The binder covers a surface made mostly of beta strands on a YaeQ family protein from Herpetosiphon. Two stretches of the target, one near each end of its sequence, supply a mixture of aromatic, small and acidic side chains. The starting design is a 70-residue minibinder that lays its first two helices across them.

Target sequence: MALSATIYTINVDLANVDRNVYEQLELRVARQPSESAEYMLMRILAYCLEYTDGIAFTQGVAAGDEPAVWIRDLTGQVTGWFEVGAPDAERLHRGSKRAGRAAVYTHRDVTQVLGNFSGKSIYQAEQIPVYAFDRRFIENVANLIERRCDLGISVTEQQIYVEIAGQSLNSQIEEHRINN

Starting binder: MAITDEALQRVMKAAAREFRRGELSYSDFREFAELMRDYHKAKRNGDPIDLDDLADRYRSNPRLRELLQR

Predicted starting complex, target first:
Amino acid sequence: MALSATIYTINVDLANVDRNVYEQLELRVARQPSESAEYMLMRILAYCLEYTDGIAFTQGVAAGDEPAVWIRDLTGQVTGWFEVGAPDAERLHRGSKRAGRAAVYTHRDVTQVLGNFSGKSIYQAEQIPVYAFDRRFIENVANLIERRCDLGISVTEQQIYVEIAGQSLNSQIEEHRINN
Amino acid sequence: MAITDEALQRVMKAAAREFRRGELSYSDFREFAELMRDYHKAKRNGDPIDLDDLADRYRSNPRLRELLQR
């Protein structure tokens, strides 16, 4: 008998000025028993920051060969592949090749994440952004997430602002590229 | 003077800059974002866009009115 995922219902009020995206979203997010709150938050942020029609959470690590978040077109073809954390290079290579567009969202040490890609074959590596988030910022926001909560997300000039549980937090999003 | 996509985007970008400088409250910035959401939703759904109502909401907020005049 396998342990079940915990379902979070998160109402997001999204204002991404940088991409001209303004949405009110109700997200149902399955958190696996082994999944940290920080990793779940990173999946939510990737979803929100890449929001467009066809975006979805996947089964992630449970499915083996799925990213954390993807975009599929109306035919079901994957057109966006978004990894969270510290994906291995082979995995990112296959995802980038399949979708034609990929990105990495991480709260891990970005120097180590980029170092793990060094000297590895990754399809169109130079076109894959690695978005790095301050670890303490992610920890602080993740500690406030509950199974049912409201989340305000605003992004302008690559600064992210989060409102949750009556608190306001903000941080810079760092954009890096893979040098192979 | 017609309200266009470009004018609304300019206003929102200006509001975001003012917010980052500490010259606009987060509450006012989020109000502007709400107007953009309503506008995008109406356009996406093919609903009639009440430009007079949008303009009135902008003009009734002193900070939005000031930004529209820049």
């Amino acid at each position: 008998m396998a342990l079940s995922a915990t379902i979070y219902t998160i109402n997001v009020d999204l204002a991404n000025v940088d991409r001209n995206v303004y949405e009110q979203l109700e997200l149902r997010v399955a958190r696996q028993p082994s999944e940290s709150a920080e990793y779940m938050l990173m999946r939510i942020l990737a979803y929100c920051l890449e929001y467009t029609d066809g975006i979805a959470f996947t089964q992630g690590v449970a499915a083996g060969d799925e990213p954390a978040v993807w975009i599929r077109d109306l035919t079901g073809q994957v057109t966006g592949w978004f990894e969270v954390g510290a994906p291995d290079a082979e995995r990112l290579h296959r995802g980038s090749k399949r979708a034609g567009r990929a990105a990495v969202y991480t709260h891990r040490d970005v120097t180590q994440v980029l170092g793990n890609f060094s000297g590895k074959s990754i399809y169109q590596a130079e076109q894959i952004p690695v978005y790095a988030f301050d670890r303490r910022f992610i920890e602080n926001v993740a500690n406030l997430i509950e199974r049912r909560c409201d989340l305000g997300i605003s992004v302008t000039e690559q600064q992210i602002y989060v409102e949750i549980a009556g608190q306001s937090l903000n941080s810079q999003i760092e954009e890096h590229r893979i040098n192979n | 003077m017609a309200i266009t996509d470009e004018a609304l985007q300019r206003v929102m970008k200006a509001a975001a800059r003012e917010f980052r400088r500490g010259e606009l409250s987060y509450s006012d910035f989020r109000e502007f974002a709400e107007l953009m959401r309503d506008y995008h939703k109406a356009k996406r759904n093919g609903d009639p866009i009440d430009l007079d109502d949008l303009a009135d909401r902008y003009r009734s907020n002193p900070r939005l009115r000031e930004l529209l005049q820049r």

All structures here are generated by a model, and all outcomes are predicted from those structures, not measured. Each candidate is built from the incumbent, the best design so far, and compared with it.

## Candidate 1: Q9S, Y26K, F29S

In the starting binder, Q9 rests against target N20, Y26 against target E163, and F29 against target V17 and S154. Replacing all three gives a much poorer predicted binder.

No reliable bound arrangement emerges, so the new contacts are unknown. Losing two aromatic rings at once plausibly removes too much packing surface.

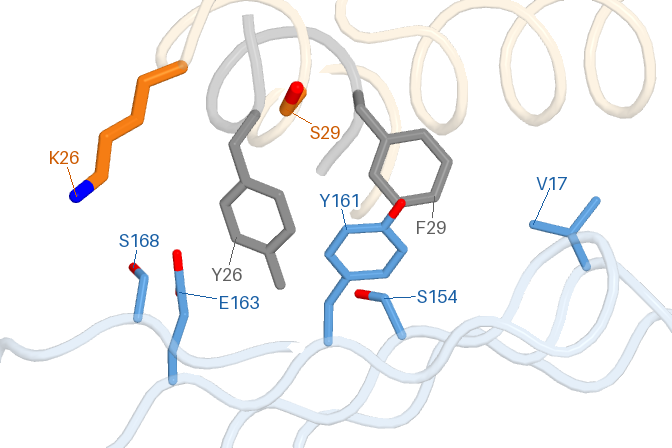
F29S and Y26K laid onto the earlier pose near target V17, S154 and E163, with old side chains gray, new ones orange and target residues blue. The close-ups each come from a single predicted structure, whose polar contacts are dashed; the text follows the consensus of the predictions, so the two can differ.

## Candidate 2: Q9E, M12Q, Y26W, R30F

Besides binder Q9 and Y26, this changes M12, which lies on target V17 and Y22, and R30. That arginine forms a salt bridge with target D13 and hydrogen bonds to target S154 and the backbone of D13 and I153. The modelled interface deteriorates.

E9 has no steady partner, Q12 hydrogen bonds to target N20 and Y22, and W26 spreads over target Y161 and its neighbors. F30 covers target D13, but cannot pair with its charge, and binder R37 also loses its bridge to D13. The extra packing may not repay leaving an acid without its partners.

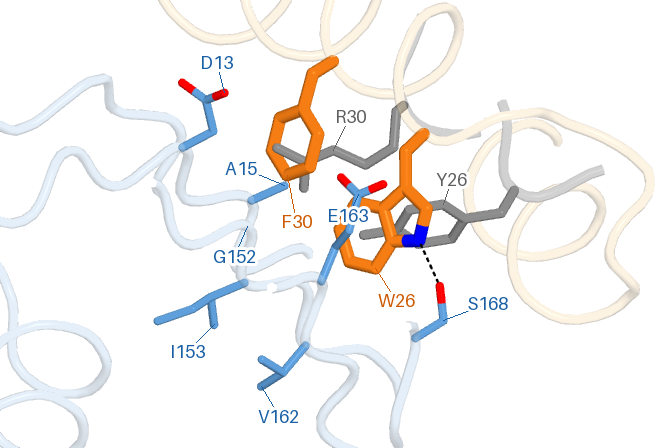
R30F and Y26W with target D13, A15, G152 and E163.

## Candidate 3: R30Q, R44L

Both binder arginines form salt bridges, R30 with target D13 and R44 with target E23. Exchanging them for uncharged residues is predicted to be harmful.

Q30 keeps only the hydrogen bond to target S154, L44 finds no lasting contact, and binder R37 again lets go of D13. Lost charge pairing is the likely cost, though its division between the sites is unknown.

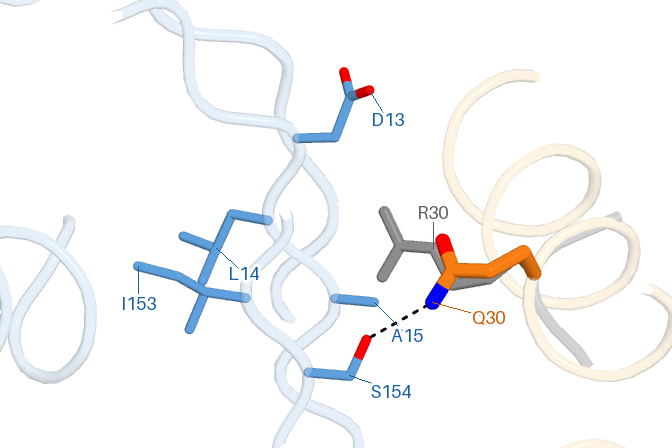
R30Q with target D13, I153 and S154.

## Candidate 4: M12P, K13R, R20N, R37Q

Binder M12 covers target V17 and Y22, while K13 only grazes V17. Binder R20 touches target T156 and pairs with E157; R37 pairs with target D13 and lies along Y22 and E23. The candidate is predicted to bind far more weakly.

The binder shifts, with P12 and R13 making only glancing contact. Binder N20 and Q37 hydrogen bond to target S154 and E23 respectively, but both salt bridges are gone. Proline lacks the backbone NH that a helix needs, so distortion of the first helix may add to the damage.

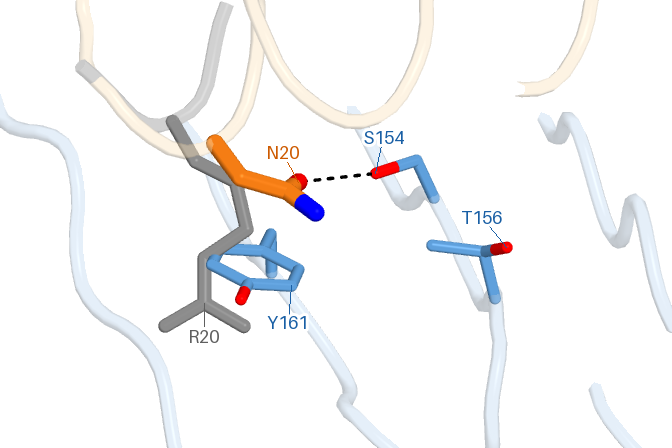
R20N with target S154, T156 and Y161, the old binder laid onto the new pose.

## Candidate 5: Q9Y, M12Y, R17H

All three sites lie on the binder's first helix: Q9 meets target N20, M12 meets target V17 and Y22, and R17 brushes target E157. These replacements are predicted to be strongly deleterious.

The model cannot place the binder with confidence. Two bulky tyrosines might keep this helix from settling against the target, but there are no dependable contacts to confirm it.

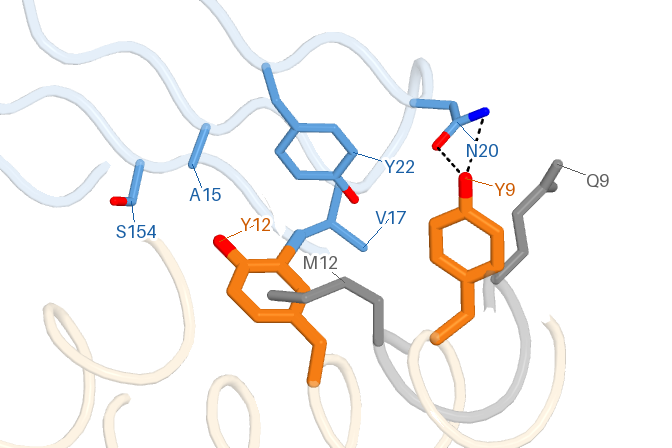
M12Y and Q9Y with target V17, N20 and Y22.

## Candidate 6: R20N, R44E

Binder R20 pairs with target E157 and R44 with target E23. With the first made neutral and the second acidic, predicted binding weakens.

The new asparagine hardly reaches target T156 and Q159, and E44 sits near target D53, a like charge. Binder R30 also loses some hydrogen bonds. Repulsion and lost salt bridges probably both contribute.

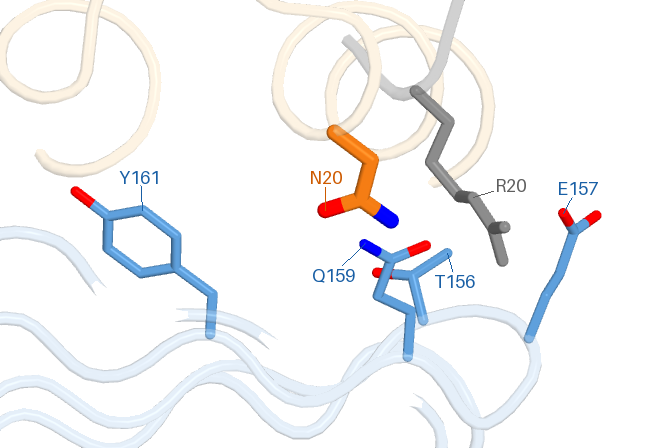
R20N with target T156, E157 and Q159.

## Candidate 7: F19L, R20M

Binder F19 leans on target Y161, next to R20 with its contacts to target T156 and E157. The modelled interface improves, and this candidate becomes the incumbent.

L19 keeps the Y161 contact, while M20 settles against target Q159, I160 and Y161. Binder R17 takes over the bridge to E157, and binder Q9 now hydrogen bonds to the backbone of target V17. The design seems to gain hydrophobic packing without giving up a charge pair, although neither replacement is tested alone.

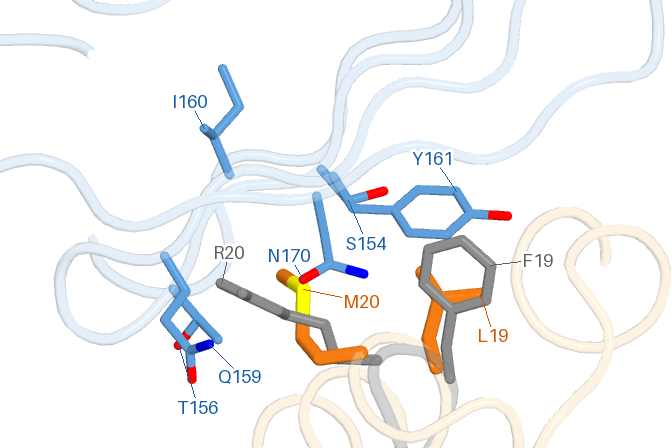
R20M and F19L with target Q159, I160 and Y161, the old binder laid onto the new pose.

## Candidate 8: R17Q, L19F, F29M

In the incumbent, R17 pairs with target E157, L19 touches target Y161, and F29 sits on target A15 and S154. Changing these three is predicted to be very harmful.

F19 still meets Y161, but Q17 scarcely reaches E157 and M29 only skims target V17. Binder M20 also loses target I160. The missing salt bridge and the loss of a flat ring over small target residues are the likeliest causes.

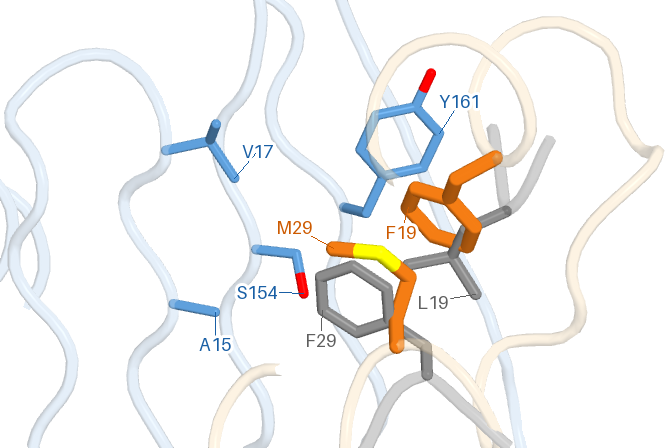
F29M and L19F with target A15, V17, S154 and Y161.

## Candidate 9: R17F, L19A, M20F, Y26H

Binder R17 bridges to target E157, while L19, M20 and Y26 gather around target Y161. After these replacements the modelled interface deteriorates sharply.

F17 touches E157 without balancing its charge, and A19 has no steady contact. F20 keeps target Q159 and Y161 but not I160; H26 hydrogen bonds to Y161 but leaves target E163. The new rings apparently cannot make up for the lost charge pair and the altered fit around Y161.

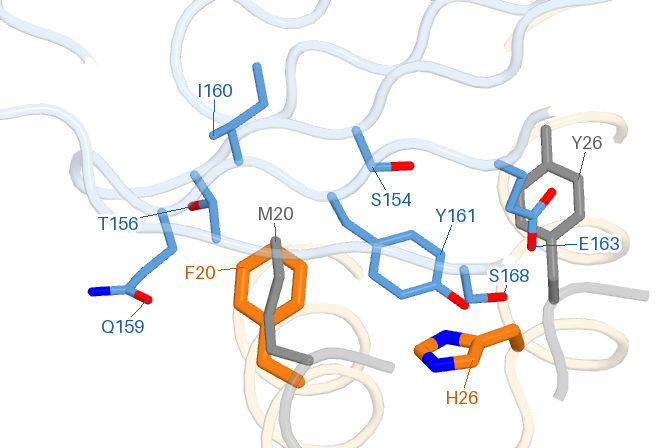
M20F and Y26H with target Q159, I160, Y161 and E163.

## Candidate 10: Q9R, M12A, A16G

Binder Q9 hydrogen bonds to the backbone of target V17 and D18, M12 contacts target Y22, and A16 contacts target T156. The result is a better predicted binder, and all three replacements are carried forward.

A12 now touches target V17, whereas R9 and G16 make only faint contact. Binder R17 adds packing to its bridge with target E157. Smaller residues may let the helix sit more comfortably, but the contacts do not clearly explain the gain.

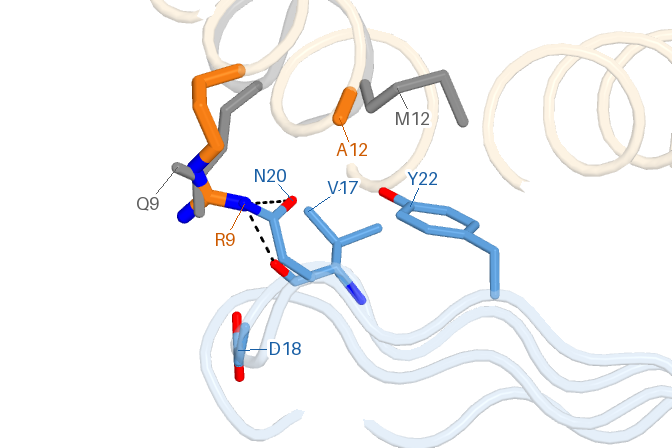
Q9R and M12A with target V17, D18, N20 and Y22.

## Candidate 11: R9I, A33W

Both binder residues are lightly engaged, R9 near target V17, D18 and N20, and A33 near target A15 and Y22. Replacing them is predicted to be neutral, so the incumbent stays.

W33 spreads over target D13, A15 and Y22 through Q24, and hydrogen bonds to the backbone of L14. I9 makes no steady contact, and binder A12 leaves target V17. There is evidently room for a large ring, but added contact need not mean a net gain.

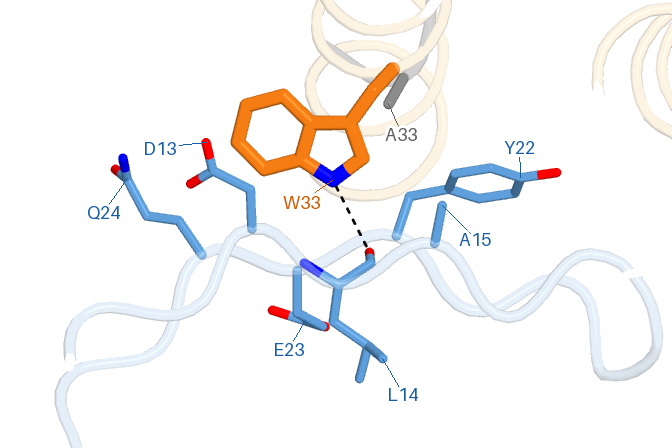
A33W with target D13, L14, A15 and Y22.

## Candidate 12: L19N, Y26H, A33M, H40L

Binder L19 and Y26 touch target Y161, with Y26 also reaching E163. Binder A33 grazes target A15 and Y22, and H40 rests on Y22. Much weaker binding is predicted for this set.

N19 stays against Y161, H26 hydrogen bonds to E163 but leaves Y161, M33 covers target D13 through A15, and L40 meets target N20 and Y22. Binder M20 loses target I160. A thinner, more polar cover over Y161 may be responsible.

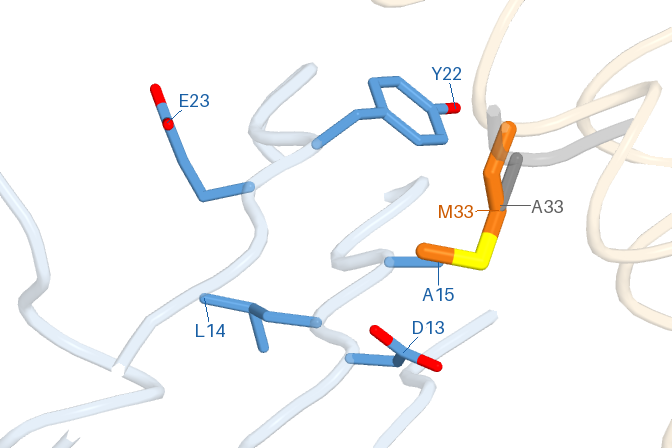
A33M with target D13, L14 and A15.

## Candidate 13: A12M, R17A, L19I, R37Q

Binder A12 touches target V17, R17 pairs with target E157, L19 meets target Y161, and R37 runs along target Y22, E23 and Q24. This combination makes a far poorer predicted binder.

M12 reaches V17 and Y22, and I19 keeps Y161, but A17 gives up the salt bridge. Q37 retains Y22 and hydrogen bonds to the target's L14 backbone, leaving E23 and Q24. Binder M20 loses both I160 and Y161. Removing two arginines from an acidic surface and loosening M20 probably outweigh the new contacts.

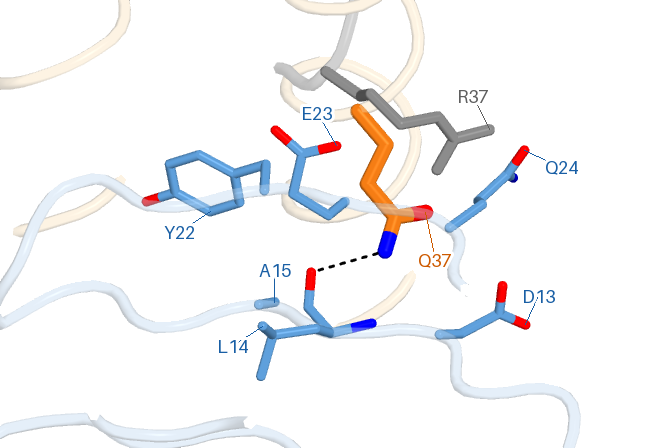
R37Q with target L14, Y22, E23 and Q24.

## Candidate 14: R21A, R30K, E34A

Binder R21 and E34 have no steady target partners, while R30 lies against target D13 and pairs with it. The replacements are predicted to be harmless but bring no gain, and they are not kept.

Neither alanine engages the target, and K30 preserves the salt bridge. Set beside the phenylalanine and glutamine tried earlier, this suggests that position 30 mainly needs positive charge.

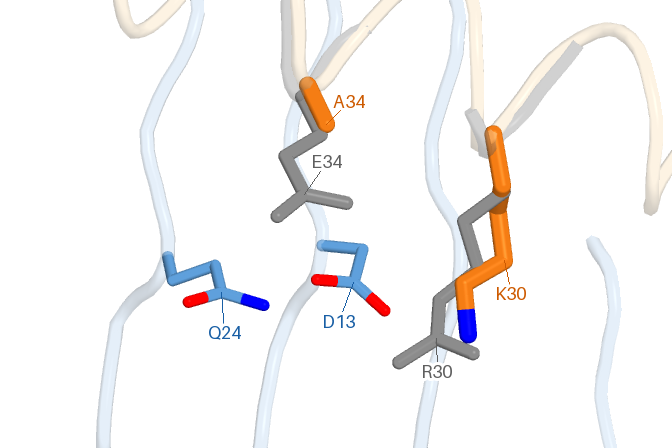
R30K and E34A with target D13 and Q24.

## Candidate 15: S25P, R30K, H40Q, R70Q

Binder S25 and R70 are loop residues with no lasting target contact. Binder R30 pairs with target D13, and H40 lies on target Y22. The candidate is predicted to bind more tightly and becomes the incumbent.

Q40 hydrogen bonds to target N20, including its backbone, K30 holds the bridge, and binder M20 gains target V155. Glutamine's amide, both donor and acceptor, offers the most visible explanation. However, P25 and Q70 could act without touching the target, the proline perhaps by stiffening the turn between helices.

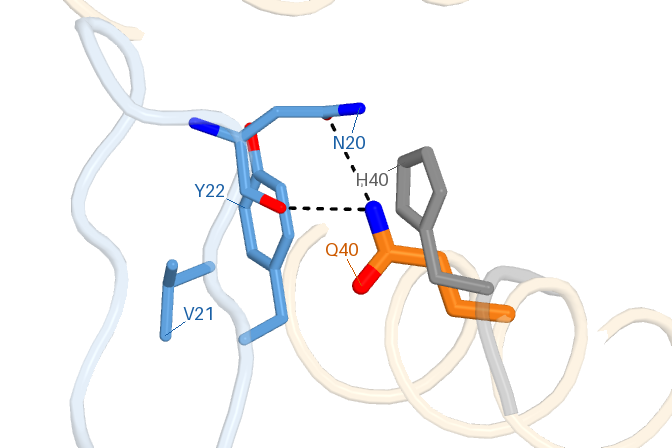
H40Q with target N20, V21 and Y22.

## Candidate 16: R21S, S27E

Neither binder R21 nor S27 has a steady contact with the target. The modelled interface is essentially unchanged, and the incumbent stands.

S21 and E27 are likewise unengaged, which probably explains why the shift toward negative charge is tolerated here.

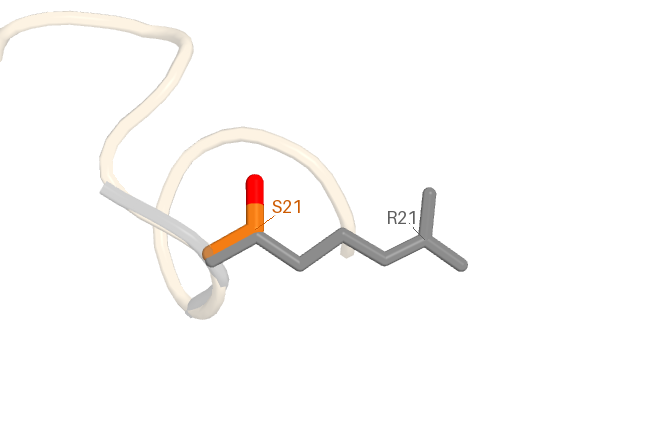
R21S, with no target residue close enough to be drawn.

## Candidate 17: D5E, F32I, A42G

Binder F32 rests against target Y22, while D5 and A42 have no regular target partners. These replacements are predicted to be deleterious and are dropped.

None of the new residues holds a steady contact, so the ring-to-ring packing with Y22 is lost. That may account for the result, though glycine at 42 could also destabilize the second helix.

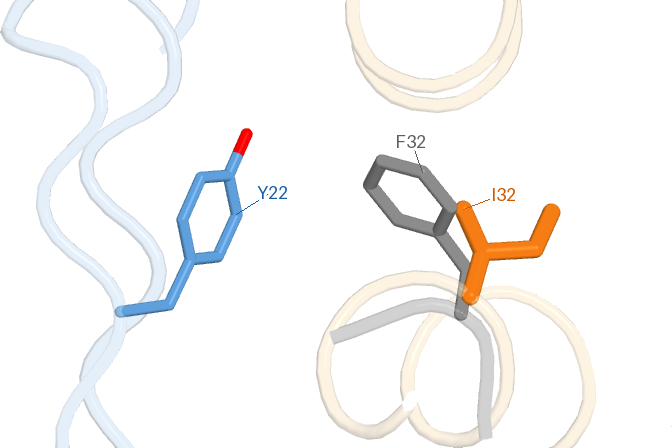
F32I with target Y22.

## What the predictions favor

The best design is candidate 15, a far better predicted binder than the start, with a confidently modelled interface. It carries Q9R, M12A, A16G, F19L, R20M, S25P, R30K, H40Q and R70Q.

Final binder: MAITDEALRRVAKAAGRELMRGELPYSDFKEFAELMRDYQKAKRNGDPIDLDDLADRYRSNPRLRELLQQ

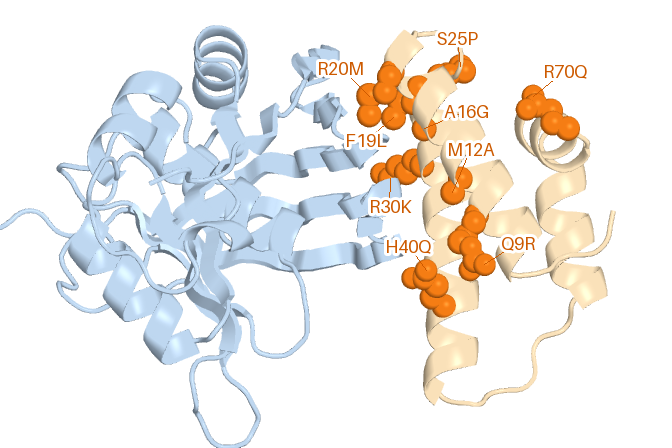
The final complex, with the target pale blue, the binder pale orange and side chains that differ from the start as orange spheres.

Because replacements came in groups, preferences at single positions remain inferences. The predictions favor hydrophobic cover around target Y161, supplied by binder L19, Y26 and a flexible M20 that also reaches along the neighboring strands. They favor aromatic rings at binder 29, over target A15 and S154, and at 32, which joins M36 against target Y22.

Around this packing, the favored pattern is arginine at binder 17 for target E157, lysine or arginine at 30 for target D13, and arginine at 37 along target Y22 through Q24. Glutamine at binder 40 suits hydrogen bonding to target N20, and small residues fit at 12 and 16.

The changes to avoid are those that recur or stand out in poorer predicted binders: stripping positive charge from binder 17, 30, 37 or 44, placing an acid near target D53, thinning the cover on target Y161 or Y22, and putting proline or a bulky ring at binder 12.